# Reshaping a minibinder against an archaeal PemK/MazF toxin

Our starting design was a 66-residue minibinder that rested its second and third helices against an archaeal PemK/MazF family toxin from a type II toxin-antitoxin system.

The target: MIIMSKPKFVEGDIVYCHLPKKEKAEFMENKLSLLLIKRSYGNFNVCRITKKLWKGVLTFKITNEDLEEGKLKAIPSYVVLEDIFTVNERRFSKRKKGKLKENVLDKIKEEIRKSIV

The starting binder: SRAEFDREIQRVVDEIARMKARGVSDIDVFIFVTREANRIALKLGYSVPYVRRRVREEYRRYRARQ

On helix 2, binder F30 sat among target L58, L81, I84, I112 and I116, with binder I27 and I31 extending that hydrophobic patch. Two salt bridges added charge pairing. All structures and outcomes here were computed rather than measured. Each step began from the best design so far, the reference, and was compared with it.

## D28T/R52E

We begin with those salt bridges: binder D28 to target R39, and binder R52 to target E82. In silico, D28T/R52E lowered affinity sharply. No reliable pose emerged, but removing one charge pair and making the other repulsive was a plausible cause.

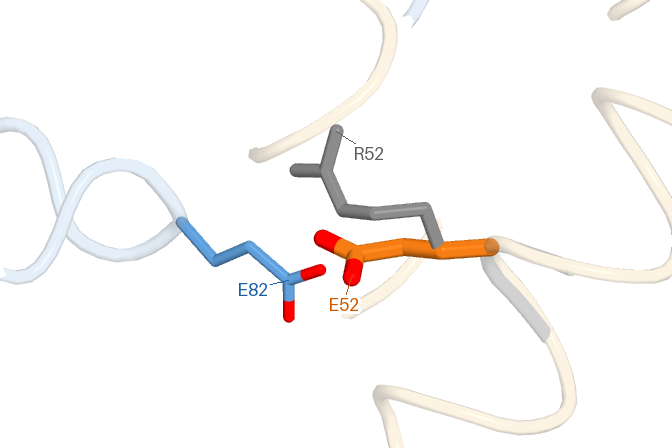
R52E overlaid on the earlier pose near target E82, with the old side chain gray, the new orange and the target blue. The close-ups each come from a single predicted structure, whose polar contacts are dashed; some don't hold up in repeat predictions, and the text doesn't count them.

## D28E/F30H

This step lengthened the acid facing target R39 and replaced the phenylalanine in the hydrophobic patch. In summary, the prediction was a setback. The binder's placement became uncertain; polar histidine probably suited those greasy neighbors poorly, though either change could have contributed.

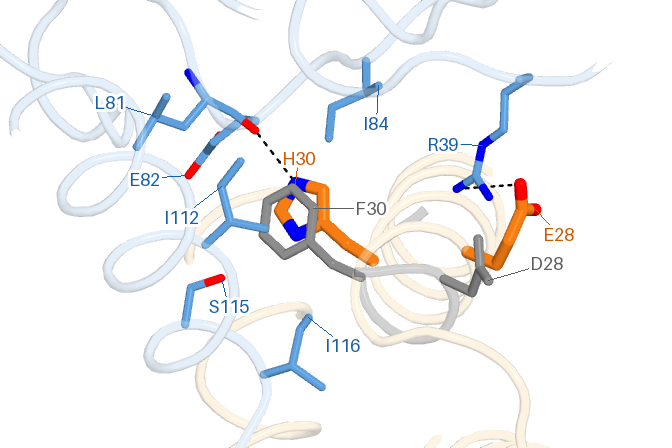
D28E/F30H with target R39, L81, I84, I112 and I116.

## A37V/P49V

Binder A37 had no steady partner, and P49 grazed target G56 and V57. The two valines seemed not to matter for predicted binding. V49 settled against target G56, apparently to little effect, and the starting design remained the reference.

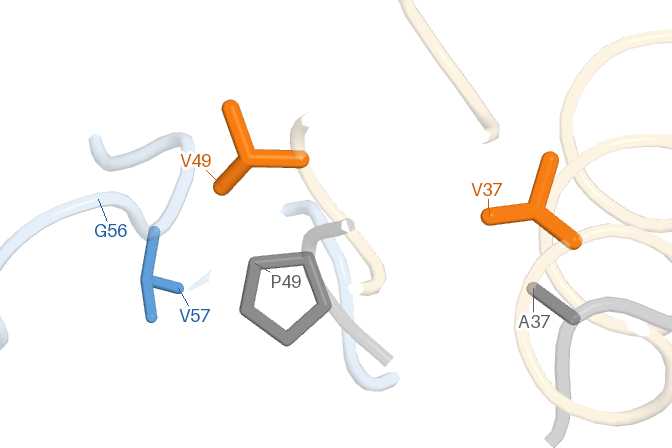
A37V/P49V with target G56 and V57.

## D28Q/I31Y

Binder D28 paired with target R39, while I31 lay against target I84. Once D28Q/I31Y was introduced, the modelled interaction weakened. Without a dependable pose, lost charge and crowding by tyrosine both remained possible reasons.

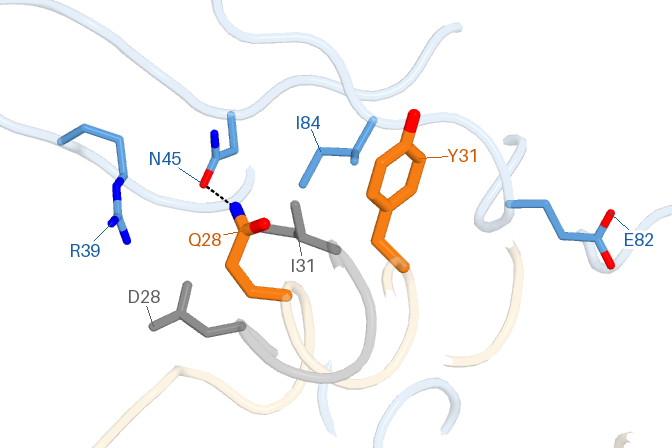
D28Q/I31Y with target R39, N45, E82 and I84.

## T34V/R35N

Binder T34 and R35 only brushed target E82 and T86, respectively. The pair was predicted to enhance affinity and became the reference. V34 packed against target E82, N35 had no steady partner, and binder I27 gained target R113. Trading a hydroxyl for a methyl may have improved packing, although removing arginine could also have helped.

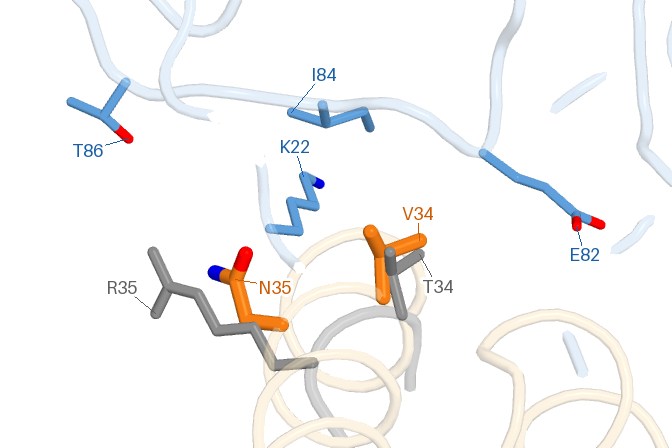
T34V/R35N with target K22, E82, I84 and T86.

## V33P/Y59A

Binder V33 made no lasting target contact, and Y59 skimmed target V117. In silico, these changes lowered affinity. A59 and binder K20 engaged target V117, but binder I27 lost target R113 and F30 lost target E82. Proline, lacking a backbone hydrogen-bond donor, may have distorted helix 2.

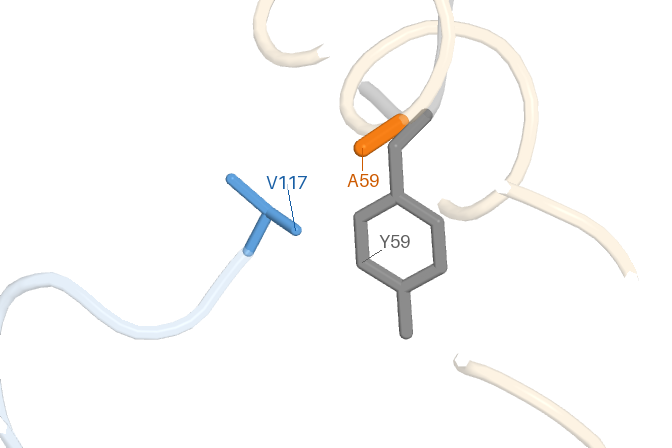
Y59A with target V117.

## N38H/P49S

Binder N38 leaned on target K22, while P49 lightly touched target G56 and V57. The computed verdict was an improvement, and both changes were carried forward. H38 kept its partner and hydrogen-bonded to target D83 and the E82 backbone. S49 bonded to target E82 and the G56 backbone. Both new donors plausibly suited these oxygen-rich loops, and binder R56 and R60 also gained bonds to the target's backbone.

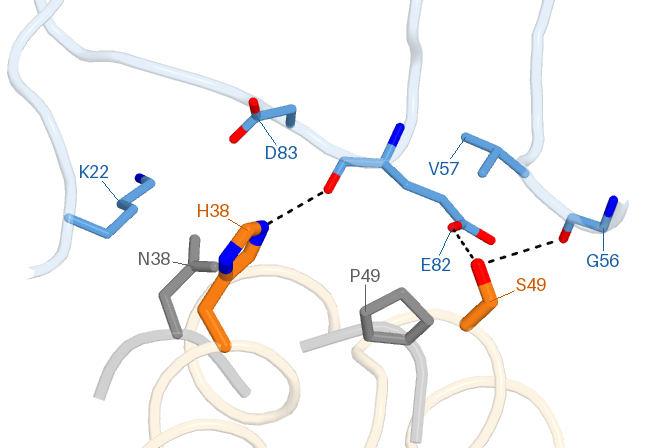
N38H/P49S with target K22, G56, E82 and D83.

## R52W/R56F

Now consider two binder arginines. R52 touched target L58 and formed the salt bridge with E82; R56 touched target S115 and V117, bonding to the S115 backbone. In the prediction, R52W/R56F seemed to help binding greatly, and it became the reference.

W52 lay against target L58, E82 and S115 and hydrogen-bonded to E82, while F56 rested on target I116. Binder V34 also gained target I84. The rings probably buried more nonpolar surface, with tryptophan's NH still offering the acid a partner.

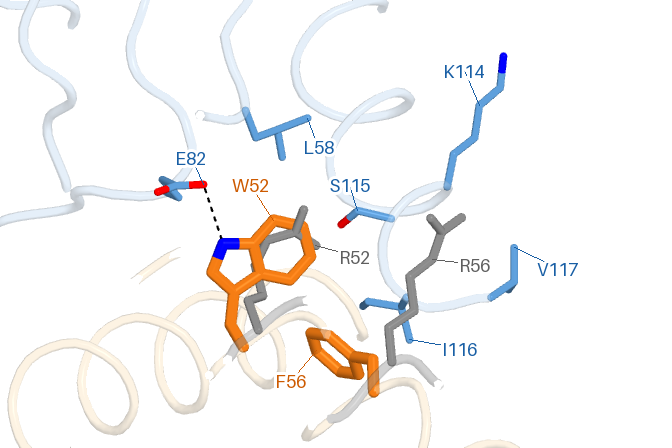
R52W/R56F with target L58, E82, S115 and I116.

## I31E/W52L

Binder I31 touched target N45 and I84, and W52 spanned target L58, E82 and S115. With I31E/W52L in place, the predicted interaction weakened markedly. E31 hydrogen-bonded to target N45 and T86, but L52 merely touched target E82, and binder H38 lost target D83. The new bonds apparently could not compensate.

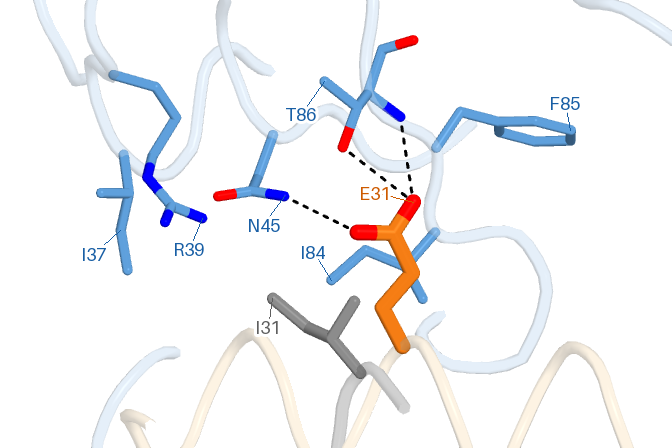
I31E with target N45, I84 and T86.

## D28S/W52A

Here the acid paired with target R39 and the ring over target L58, E82 and S115 both shrank. The calculation marked this as strongly affinity-reducing. S28 still hydrogen-bonded to target R39, but A52 held no steady contact. Lost charge pairing and lost packing probably combined.

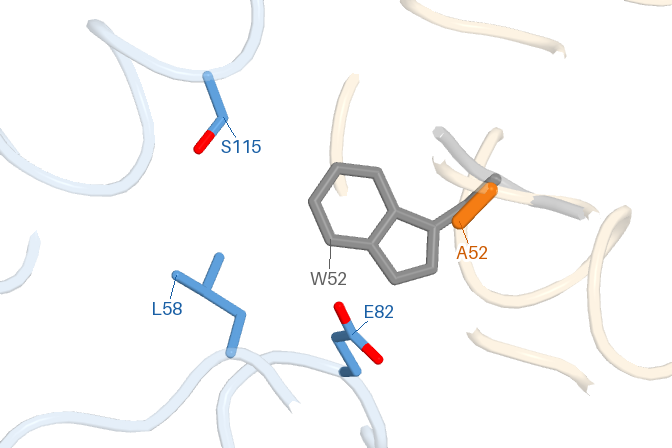
W52A with target L58, E82 and S115.

## V48D/R60Y

Binder V48 grazed target E82, while R60 bonded to the backbones of target I116 and V117. In silico, affinity fell steeply. Y60 touched both residues but bonded only to I116, and binder H38 lost target D83. An acid near target E82 may have been unwelcome, as may losing a positive charge at the target's chain end.

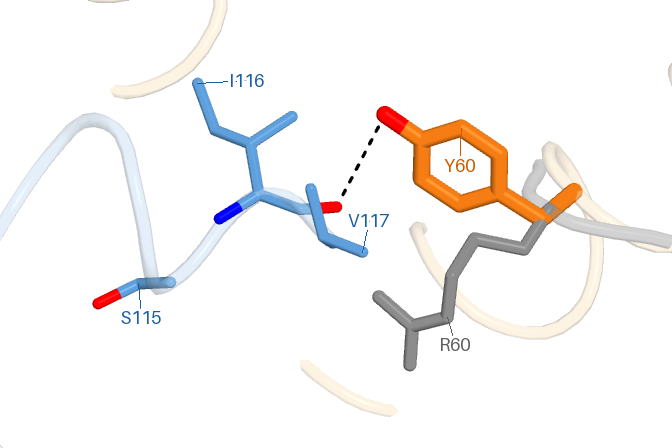
R60Y with target S115, I116 and V117.

## D28P/R60Y

The same tyrosine replaced the arginine holding target I116 and V117, now with proline replacing the partner of target R39. This amounted to a predicted setback. P28 and Y60 only skimmed target R39 and V117, respectively, suggesting that two polar anchors had loosened.

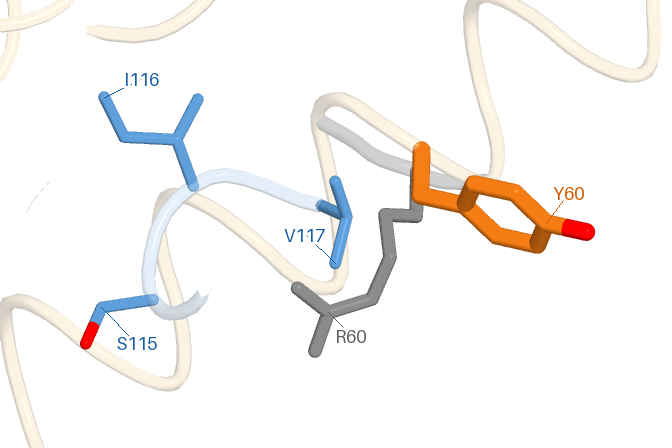
R60Y beside target S115, I116 and V117.

## I27W/W52M

Binder I27 rested on target I37, K109 and R113, and W52 on target L58, E82 and S115. These changes seemed to hurt modelled binding badly. W27 shifted to target L36, I37 and I112, while M52 reached only target E82. A ring elsewhere apparently could not replace the one removed.

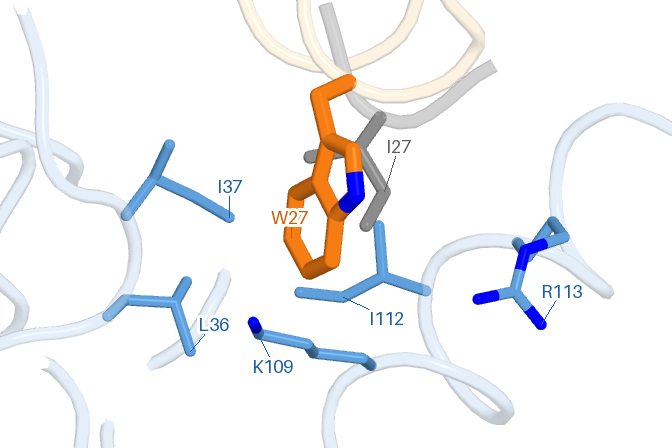
I27W with target L36, I37, K109, I112 and R113.

## D26V/H38Q

Binder D26 touched target I116, and H38 engaged target K22 and D83. Once both were changed, the computed interaction weakened greatly. Yet V26 added target R113, and Q38 hydrogen-bonded to target K22, D83 and the E82 backbone. Binder R60 lost packing against target V117, but the contacts did not explain so large a drop.

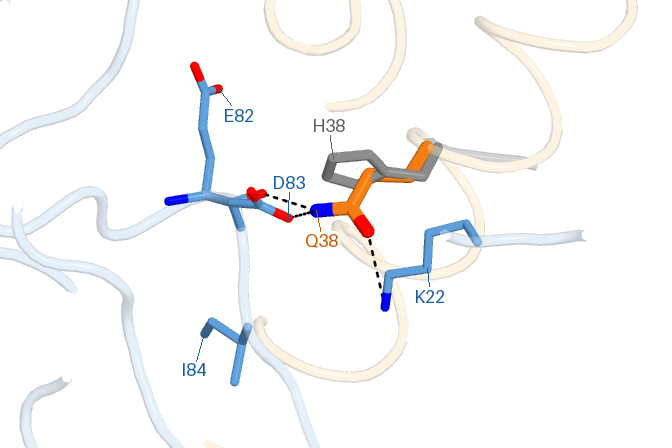
H38Q with target K22, E82, D83 and I84.

## I27D/W52Y

An acid replaced the isoleucine against target I37, K109 and R113, and tyrosine replaced the tryptophan bonded to target E82. The prediction was a large reduction in affinity, with no trustworthy pose. Charge beside target I37, a smaller ring, or both could have been responsible.

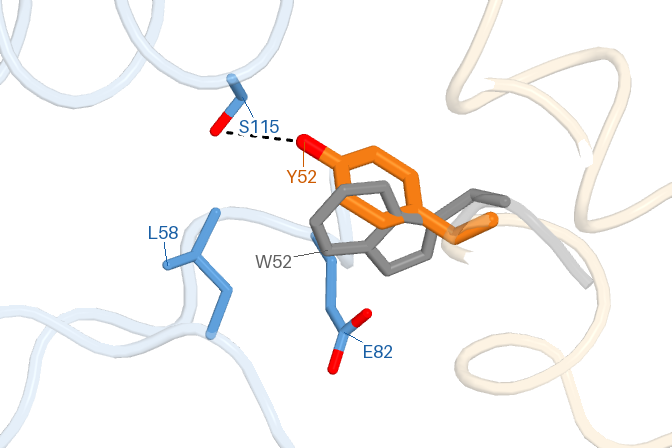
W52Y with target L58, E82 and S115.

## I27L/L42A

Binder I27 again started against target I37, K109 and R113, while L42 touched target E23. In silico, affinity hardly moved, and the reference stayed. L27 kept its partners and added target I112, and A42 still reached target E23, suggesting that both sites had some latitude.

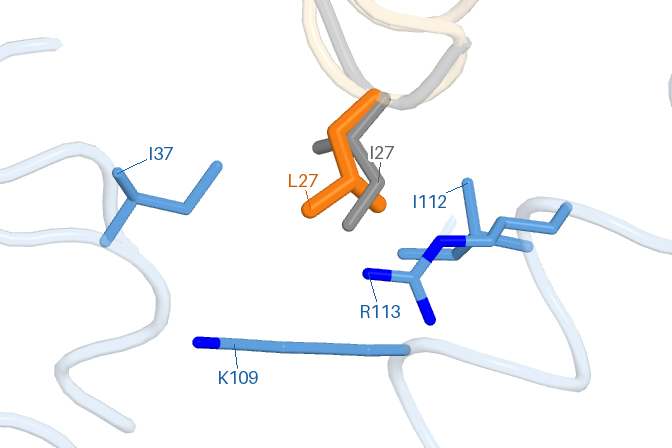
I27L with target I37, K109, I112 and R113.

## V34K/R60Q

Binder V34 nestled against target E82 and I84, and R60 held the target's chain end. The predicted result was a major setback. The pose was unresolved, so crowding by lysine and a poorer grip by neutral glutamine were only inferences.

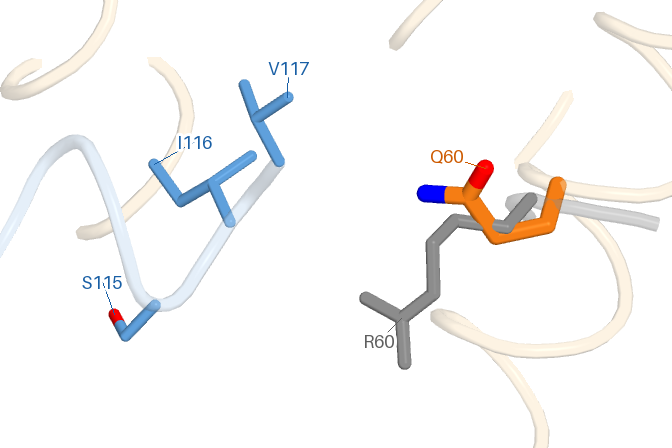
R60Q with target S115, I116 and V117.

## V48Y/W52I

Binder V48 scarcely reached target E82, whereas W52 covered it along with target L58 and S115. The pair seemed to hurt predicted binding. Y48 engaged target K22, E23 and E82, but I52 retained only target E82. Tyrosine's contacts may have partly offset losing tryptophan.

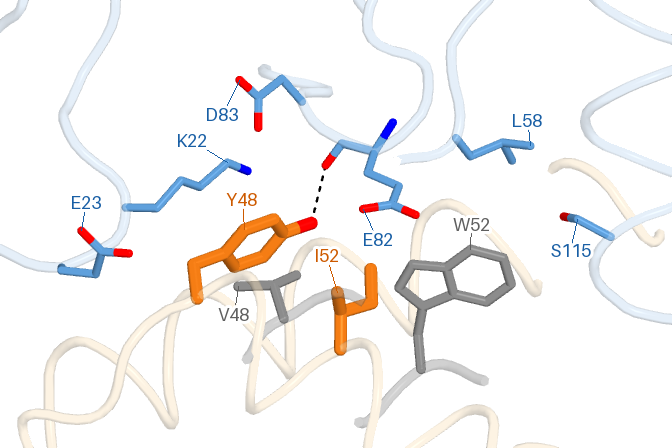
V48Y/W52I with target K22, E23, L58, E82 and S115.

## F30M/R60D

Binder F30 filled the hydrophobic patch, and R60 bonded to target I116 and V117. After F30M/R60D, the modelled interaction weakened severely, leaving no convincing pose. Flexible methionine may have filled the patch poorly, and aspartate could not donate arginine's hydrogen bonds.

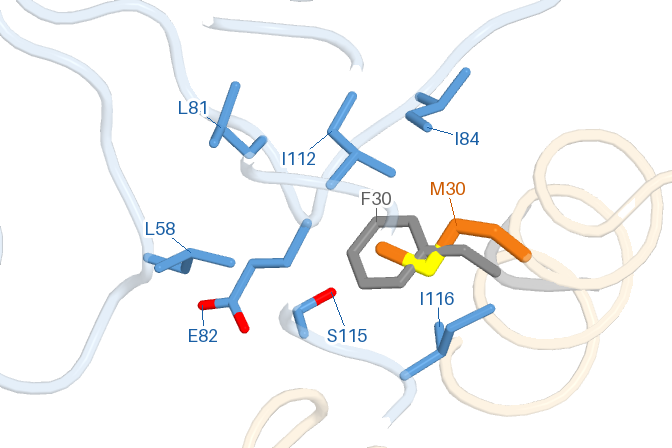
F30M with target L58, L81, I84, I112 and I116.

## T34V/R35N/N38H/P49S/R52W/R56F

The best design overall carried these six changes. It was predicted to bind far better than the start, with a confidently modelled interface.

Its sequence: SRAEFDREIQRVVDEIARMKARGVSDIDVFIFVVNEAHRIALKLGYSVSYVWRRVFEEYRRYRARQ

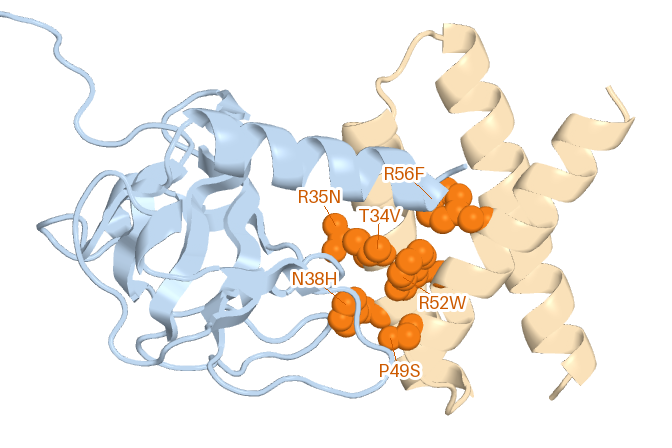
The final complex, with the target pale blue, the binder pale orange and changed side chains as orange spheres.

So what did this target want? On binder helix 2, the predictions favored a hydrophobic face: phenylalanine at 30, isoleucine or leucine at 27, and aliphatic side chains at 31 and 34 against target I84. Around it, they favored aspartate at 28 for target R39 and histidine at 38 for target D83.

On helix 3, they favored a small hydrogen-bond donor at 49, tryptophan at 52 across target L58, E82 and S115, phenylalanine at 56 against target I116, and arginine at 60 for the target's chain end.

Because changes came in pairs, these individual preferences remained inferences. Still, every step that replaced binder D28, F30, W52 or R60 fared worse. The predictions also argued against prolines in helix 2, charges at binder positions 27, 31 and 34, and acids facing target E82.